User: How can a small protein grip a surface where exposed hydrophobic side chains lie among charged ones, spread over helices and a loop? The target is RNA 2',3'-cyclic phosphodiesterase from Synergistota, and the binder is a 64-residue minibinder.

Target: MPSFSGVLLRTFVCISIPKPQLKVLSGWLSARRRDSHEFRWASPETMHITIKFCGERPPETVDLFLENLKNIRNRGPFEINIKGIGGFPDLIRPKVLWAGVGGDTEALSDIRNEVEKAAHRAFIPGENKKYTPHITLGRRNSDRALTQEALLPMQRTQPFTEPWTVTEIILMRSELSLTGPRYTPLGLFKI

Starting binder: MKIKIRIRKYKKGIIIEIKKGNRSIYIYIKGDEVIVSYIDDKNPPKMEHYTLEEFLEKIEEIIE

Modelled complex:
Amino acid sequence: MPSFSGVLLRTFVCISIPKPQLKVLSGWLSARRRDSHEFRWASPETMHITIKFCGERPPETVDLFLENLKNIRNRGPFEINIKGIGGFPDLIRPKVLWAGVGGDTEALSDIRNEVEKAAHRAFIPGENKKYTPHITLGRRNSDRALTQEALLPMQRTQPFTEPWTVTEIILMRSELSLTGPRYTPLGLFKI
Amino acid sequence: MKIKIRIRKYKKGIIIEIKKGNRSIYIYIKGDEVIVSYIDDKNPPKMEHYTLEEFLEKIEEIIE
């Protein structure tokens, strides 16, 4: 029987979304909420672009990861925007509805690679999944196809924002609360 | 040949960093637990877990 004391920290590395772009996305979401009631819609305050999910780790692992993230240098600044709509596994039967990311996606992929290296130096294992930059908009527990009333507006009018400059990444702690996830930044790292 | 080795204390254990060119090995030894992370620019990173005794046996195999 392992005798680990204490709390595990659930964390992820992300890029924050500036208020102007969040306002555009929130407006798009407000229109789409009328088209479908099946989604648990994300709050604007929780929206972000995930670079890496780190899972639940001991605090000492998270501390080491914080040290390693400080060493990521000269990977920015770069420009991205919000562009497009998608779903996991697909847009017809989405479990997760998401907005896409445009702009300098090569720089975004490079940052992801550096974060993966920093994580491995902190003994956090990598994932074997292809990285698809995205912003989670909502989740659902149905595997049925969306109705045409829900799907057609999403296909016709997709999210699109002006670009912004990414200058930092964030290690975020995730906690479950009565009103949904609560996020606490553990560190901010200039790139 | 440029091999760089760094050994440091971390919490109640030690971390050994071994670097040669684009390849790196990081070893965390804490009590009876040993974690080894391999980082290479050309290959996916990999990670191995050992008890201290298992790790020492692996080292002895290299001598033979």

Model: It has to cover the greasy patches while leaving polar groups with partners or water. Every structure here comes from a model, and effects on binding are computed from those structures, not measured. Each candidate is compared with the reference, the best design so far.

User: What about Ser24Glu in binder strand 3 with Pro44Val in strand 5? Neither original residue has a steady target contact.

Model: The pair is predicted to be harmless but no help, so the start remains the reference. Glu24 forms a salt bridge with target Arg121 and Val44 grazes target Asn128, while binder Pro45 leaves target His120. Gains and losses may cancel.

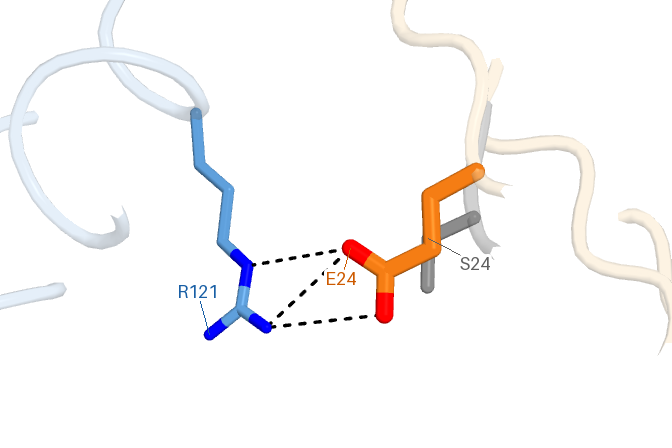
Ser24Glu beside target Arg121, with the old side chain gray, the new one orange and target residues blue. Dashes in these pictures mark polar contacts in a single prediction; some don't hold up in repeat predictions, and the text doesn't count them.

User: And Arg8Leu, Tyr10His and Ser37Glu? In strand 1, Arg8 pairs with target Glu67, while Tyr10 rests on target Leu64 and hydrogen-bonds to the backbone of Glu60 and Leu64. In strand 4, Ser37 bonds to the target's His120 backbone and touches Phe123.

Model: This candidate ranks lower. No reliable pose emerges, so the loss of those polar contacts is only a possible cause.

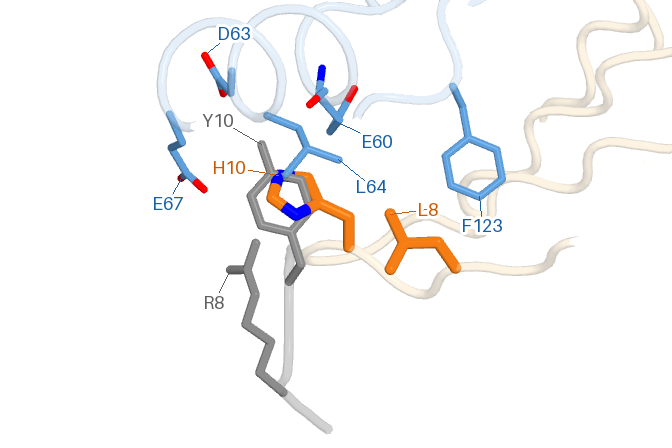
Tyr10His and Arg8Leu near target Glu60, Leu64 and Glu67.

User: Suppose Ser37Glu comes with Met47Ile? Met47, in strand 5, lies against target His120, Phe123, Ile124 and Pro125.

Model: It ranks about level, and the reference stays. The binder sits differently, with Glu37 pairing with target Arg57 and Ile47 finding no steady partner. Glutamate may be tolerated because this pose offers it a positive charge.

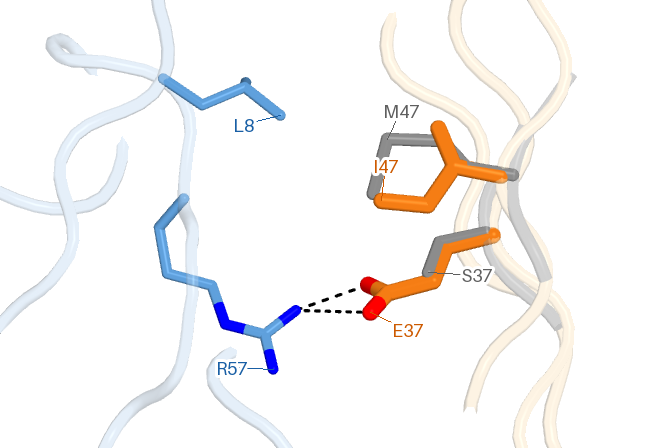
Met47Ile and Ser37Glu with target Leu8 and Arg57, the old binder laid onto the new pose.

User: What about Ser24Glu with Pro45Val? Pro45, in strand 5, leans on target His120.

Model: This is a far better predicted binder and becomes the reference. Glu24 pairs with target Arg121, Val45 only brushes target His120, and binder Pro44 now meets that histidine. The same salt bridge appears earlier without a gain, so valine may contribute by suiting a strand better than proline, though neither mutation is tested alone.

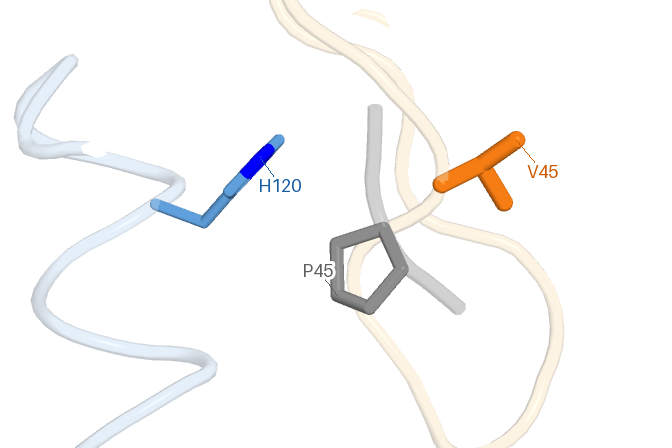
Pro45Val beside target His120.

User: How do Tyr10Phe and Glu24Asp fare? Tyr10 contacts target Glu60 and Leu64, and Glu24 pairs with target Arg121.

Model: They rank far lower, with no dependable pose. Phenylalanine lacks the hydrogen-bonding hydroxyl and aspartate has a shorter reach, and either could matter.

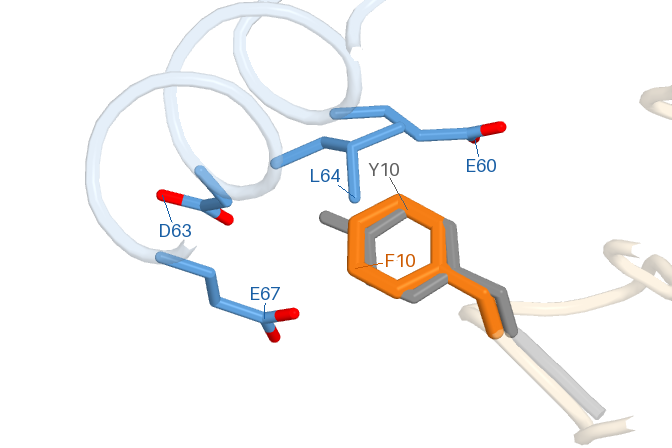
Tyr10Phe near target Glu60, Asp63, Leu64 and Glu67.

User: And Ile39Pro, Pro44Val and Met47Val? Ile39, in strand 4, touches target His120 and Arg121, Pro44 touches His120, and Met47 spans His120 and target Phe123 to Pro125.

Model: Together they are predicted to be helpful, and all enter the reference. Val44 lies along target Gly126, Glu127 and Asn128, Val47 keeps Phe123 to Pro125, and Pro39 skims His120. Binder Glu24 trades its salt bridge for a hydrogen bond to His120 involving the backbone. A closer fit between strand 5 and the target loop may explain the gain.

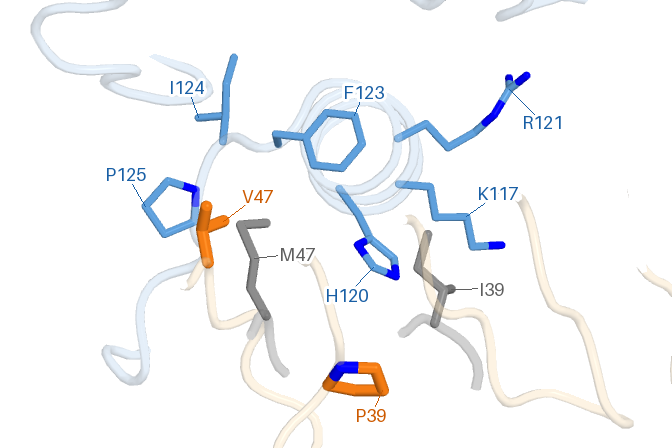
Met47Val and Ile39Pro near target His120, Arg121, Phe123 and Pro125.

User: What of Ser37Leu with Val47Met? Ser37 hydrogen-bonds to target His120, and Val47 covers target Phe123 to Pro125.

Model: The candidate is a far poorer predicted binder and cannot be placed reliably. Earlier references accommodate methionine, so suspicion falls on leucine, which adds bulk and removes a hydroxyl.

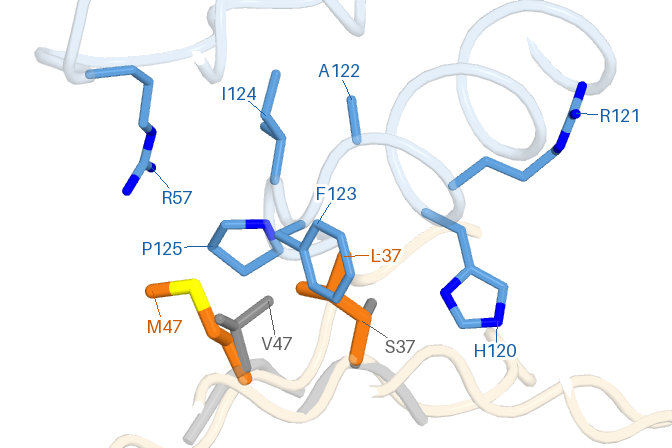
Val47Met and Ser37Leu, laid onto the earlier pose, near target His120, Phe123 and Pro125.

User: Consider Tyr10Lys, Tyr26Ser and Tyr38Asn. Tyr10 bonds to the target's backbone, Tyr26 in strand 3 covers target His120, Arg121 and Phe123, and Tyr38 in strand 4 hardly reaches His120.

Model: That set ranks far lower. Lys10 touches target Leu64 and pairs with Glu67 but lacks the backbone bonds, Ser26 keeps only Phe123, and Asn38 stays marginal. Binder Lys11 also loses its salt bridge to target Asp63. New charge pairs apparently cannot replace what the tyrosines supply.

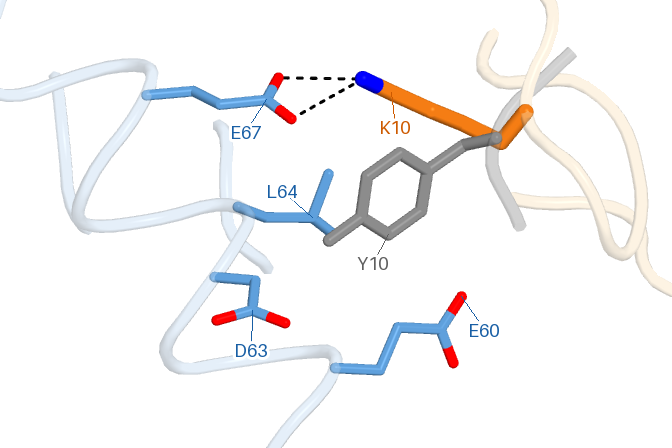
Tyr10Lys near target Glu60, Asp63, Leu64 and Glu67.

User: What about Lys11Glu, Val45Gln and Val47Trp? Lys11, in a loop, pairs with target Asp63. Val45 now touches target His120 and Pro125 and bonds backbone to backbone with Gly126, while Val47 sits on the same target loop.

Model: They are predicted to be very harmful, leaving no trustworthy pose. Glutamate may be repelled by target Glu60 and Asp63, and the larger side chains may crowd the target loop.

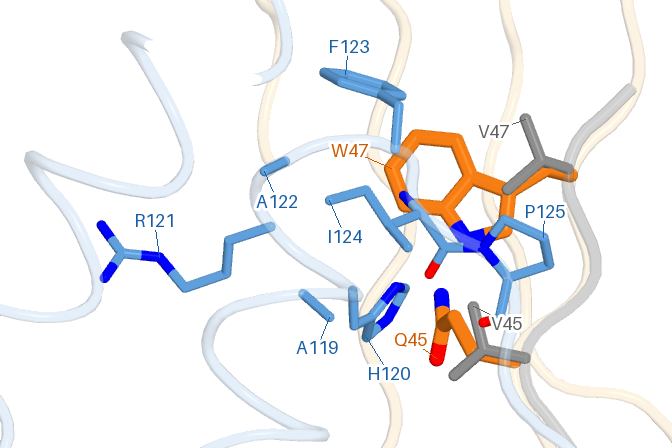
Val47Trp and Val45Gln, laid onto the earlier pose, near target His120, Phe123 and Pro125.

User: And Tyr26Gln with Pro39Thr? Tyr26 lies over target His120, Arg121 and Phe123, and Pro39 just brushes His120.

Model: The pair ranks far lower. Both new residues keep the same neighbors, so contacts explain little. Binder Glu24 regains its bridge to target Arg121, but binder Lys19 comes near that like charge. Repulsion or the loss of the aromatic face could be responsible.

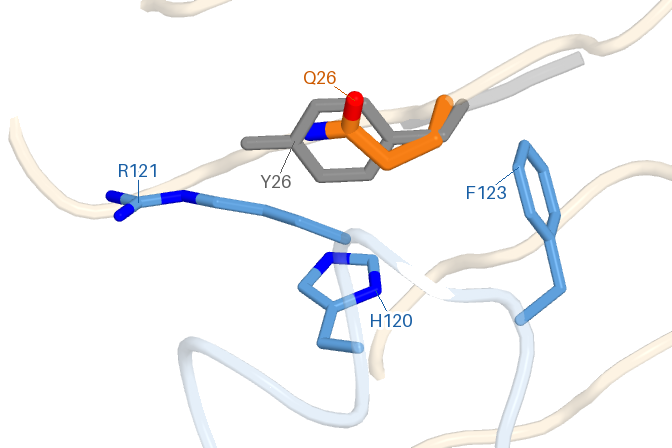
Tyr26Gln against target His120, Arg121 and Phe123.

User: What happens with Tyr26Gly and Ser37Asp? Both original residues contact target His120 and Phe123.

Model: Predicted binding is far poorer, and the pose is uncertain. Glycine removes the ring and can loosen a strand, while aspartate may put an unpaired charge beside Phe123.

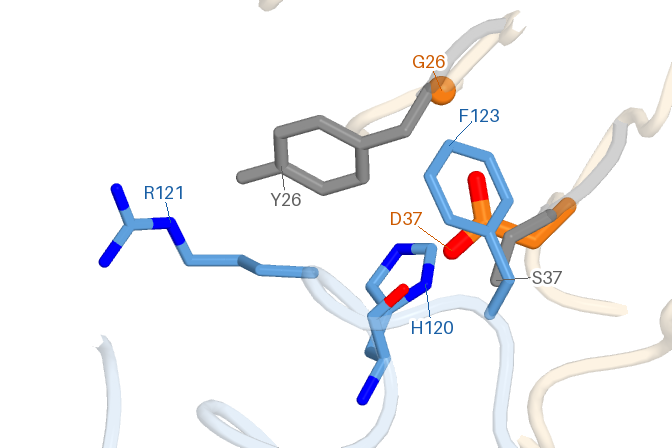
Ser37Asp and Tyr26Gly, laid onto the earlier pose, with target His120, Arg121 and Phe123.

User: How about Glu24Val, Ile27Asn and Lys30His, all in strand 3? Glu24 bonds to target His120, Ile27 grazes target Phe123, and Lys30 pairs with target Glu60.

Model: This candidate ranks far lower and has no convincing placement. Mostly neutral histidine probably weakens the charge pair, and asparagine may disturb the binder's own core.

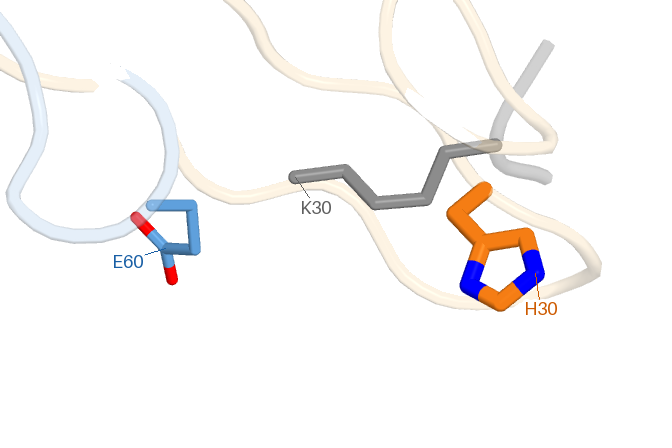
Lys30His beside target Glu60.

User: And Tyr26Leu, Tyr28Lys and Tyr38Glu? Tyr26 covers the patch around target Phe123, Tyr28 in strand 3 touches Phe123 and hydrogen-bonds to target Glu60, and Tyr38 skims target His120.

Model: The combination is predicted to be strongly harmful. Leu26 keeps the same partners, Lys28 pairs with Glu60 and touches Phe123, and Glu38 remains peripheral. With so much retained, the likely difference is that flat rings cover this surface better.

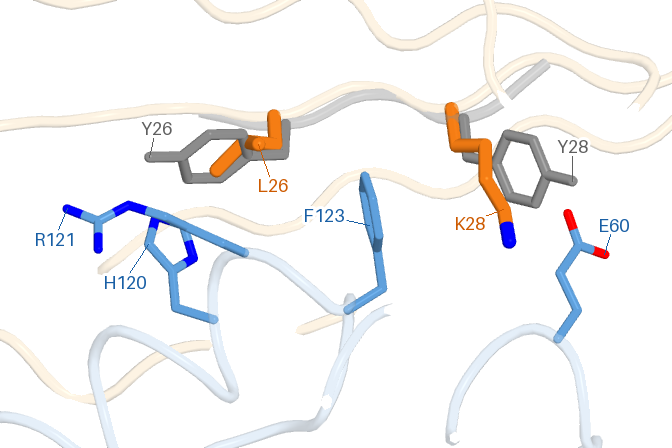
Tyr26Leu and Tyr28Lys with target Glu60, His120, Arg121 and Phe123.

User: What about Glu48Lys in strand 5 and Lys58Asn in the binder's helix? Neither original residue consistently touches the target.

Model: This candidate ranks higher and becomes the reference. The new residues make no steady target contact either, and binder Lys30 loses its packing against target Glu60 while keeping the salt bridge. The contacts do not explain the gain.

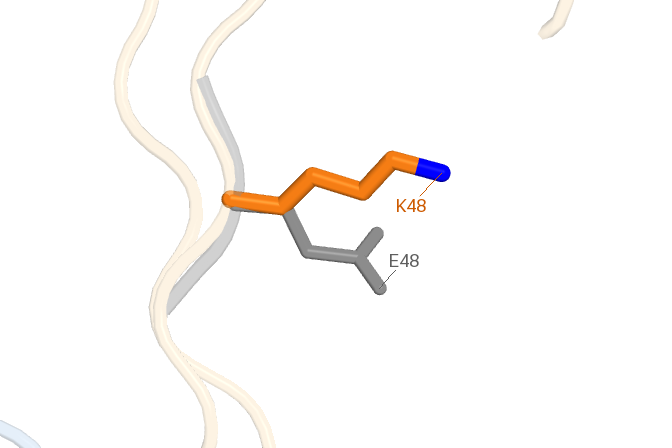
Glu48Lys, with no target residue near enough to draw.

User: And Ser37Glu, Pro39Val and Val45Pro? Ser37 bonds to target His120, Pro39 grazes it, and Val45 shares a backbone hydrogen bond with target Gly126.

Model: They rank far lower, without a reliable pose. Proline has no backbone NH to donate and may disrupt the pairing with Gly126, while glutamate probably fits poorly in serine's place in the reference pose.

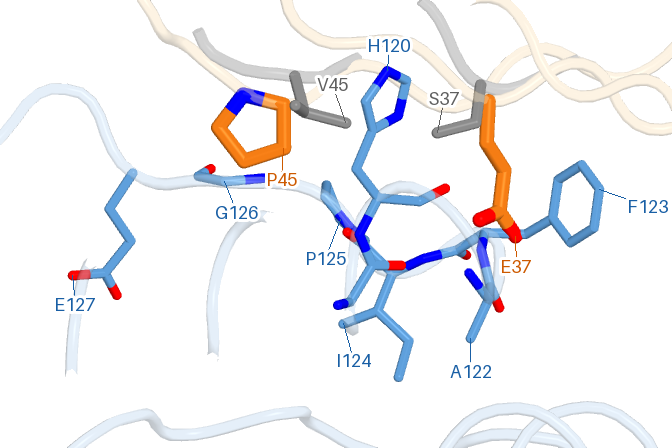
Ser37Glu and Val45Pro, laid onto the earlier pose, near target His120, Phe123 and Gly126.

User: Which design is best overall?

Model: The one carrying Ser24Glu, Ile39Pro, Pro44Val, Pro45Val, Met47Val, Glu48Lys and Lys58Asn. It is a far better predicted binder than the start, with a confidently modelled interface.

Final binder: MKIKIRIRKYKKGIIIEIKKGNREIYIYIKGDEVIVSYPDDKNVVKVKHYTLEEFLENIEEIIE

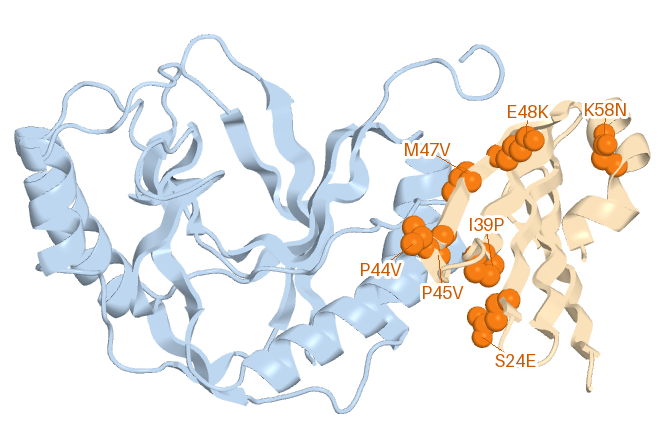
The final complex, with the target pale blue, the binder pale orange and side chains that differ from the start as orange spheres.

User: So what does this target want from a binder?

Model: Because the mutations come in groups, the preferences at single positions are inferences. Along the target's acidic helix, the predictions favor binder Tyr10, whose ring covers target Leu64 and whose hydroxyl can reach the backbone, with binder Ile15 alongside. Positive charges at binder Lys11 and Lys30 meet target Asp63 and Glu60.

Around target His120 and Phe123, they favor the binder's aromatic Tyr26 and Tyr28, hydrophobic Ile35 and small, hydrogen-bonding Ser37. Along the target loop from Phe123 to Asn128, they favor compact valines at binder positions 44, 45 and 47, with Val45 bonding to the backbone of target Gly126.

They disfavor combinations that remove the interface tyrosines or lysines, put bulk or charge at binder position 37 in this pose, enlarge Val45 or Val47, or return proline to position 45. An added salt bridge is no assurance of better predicted binding, since several appear in candidates that rank far lower.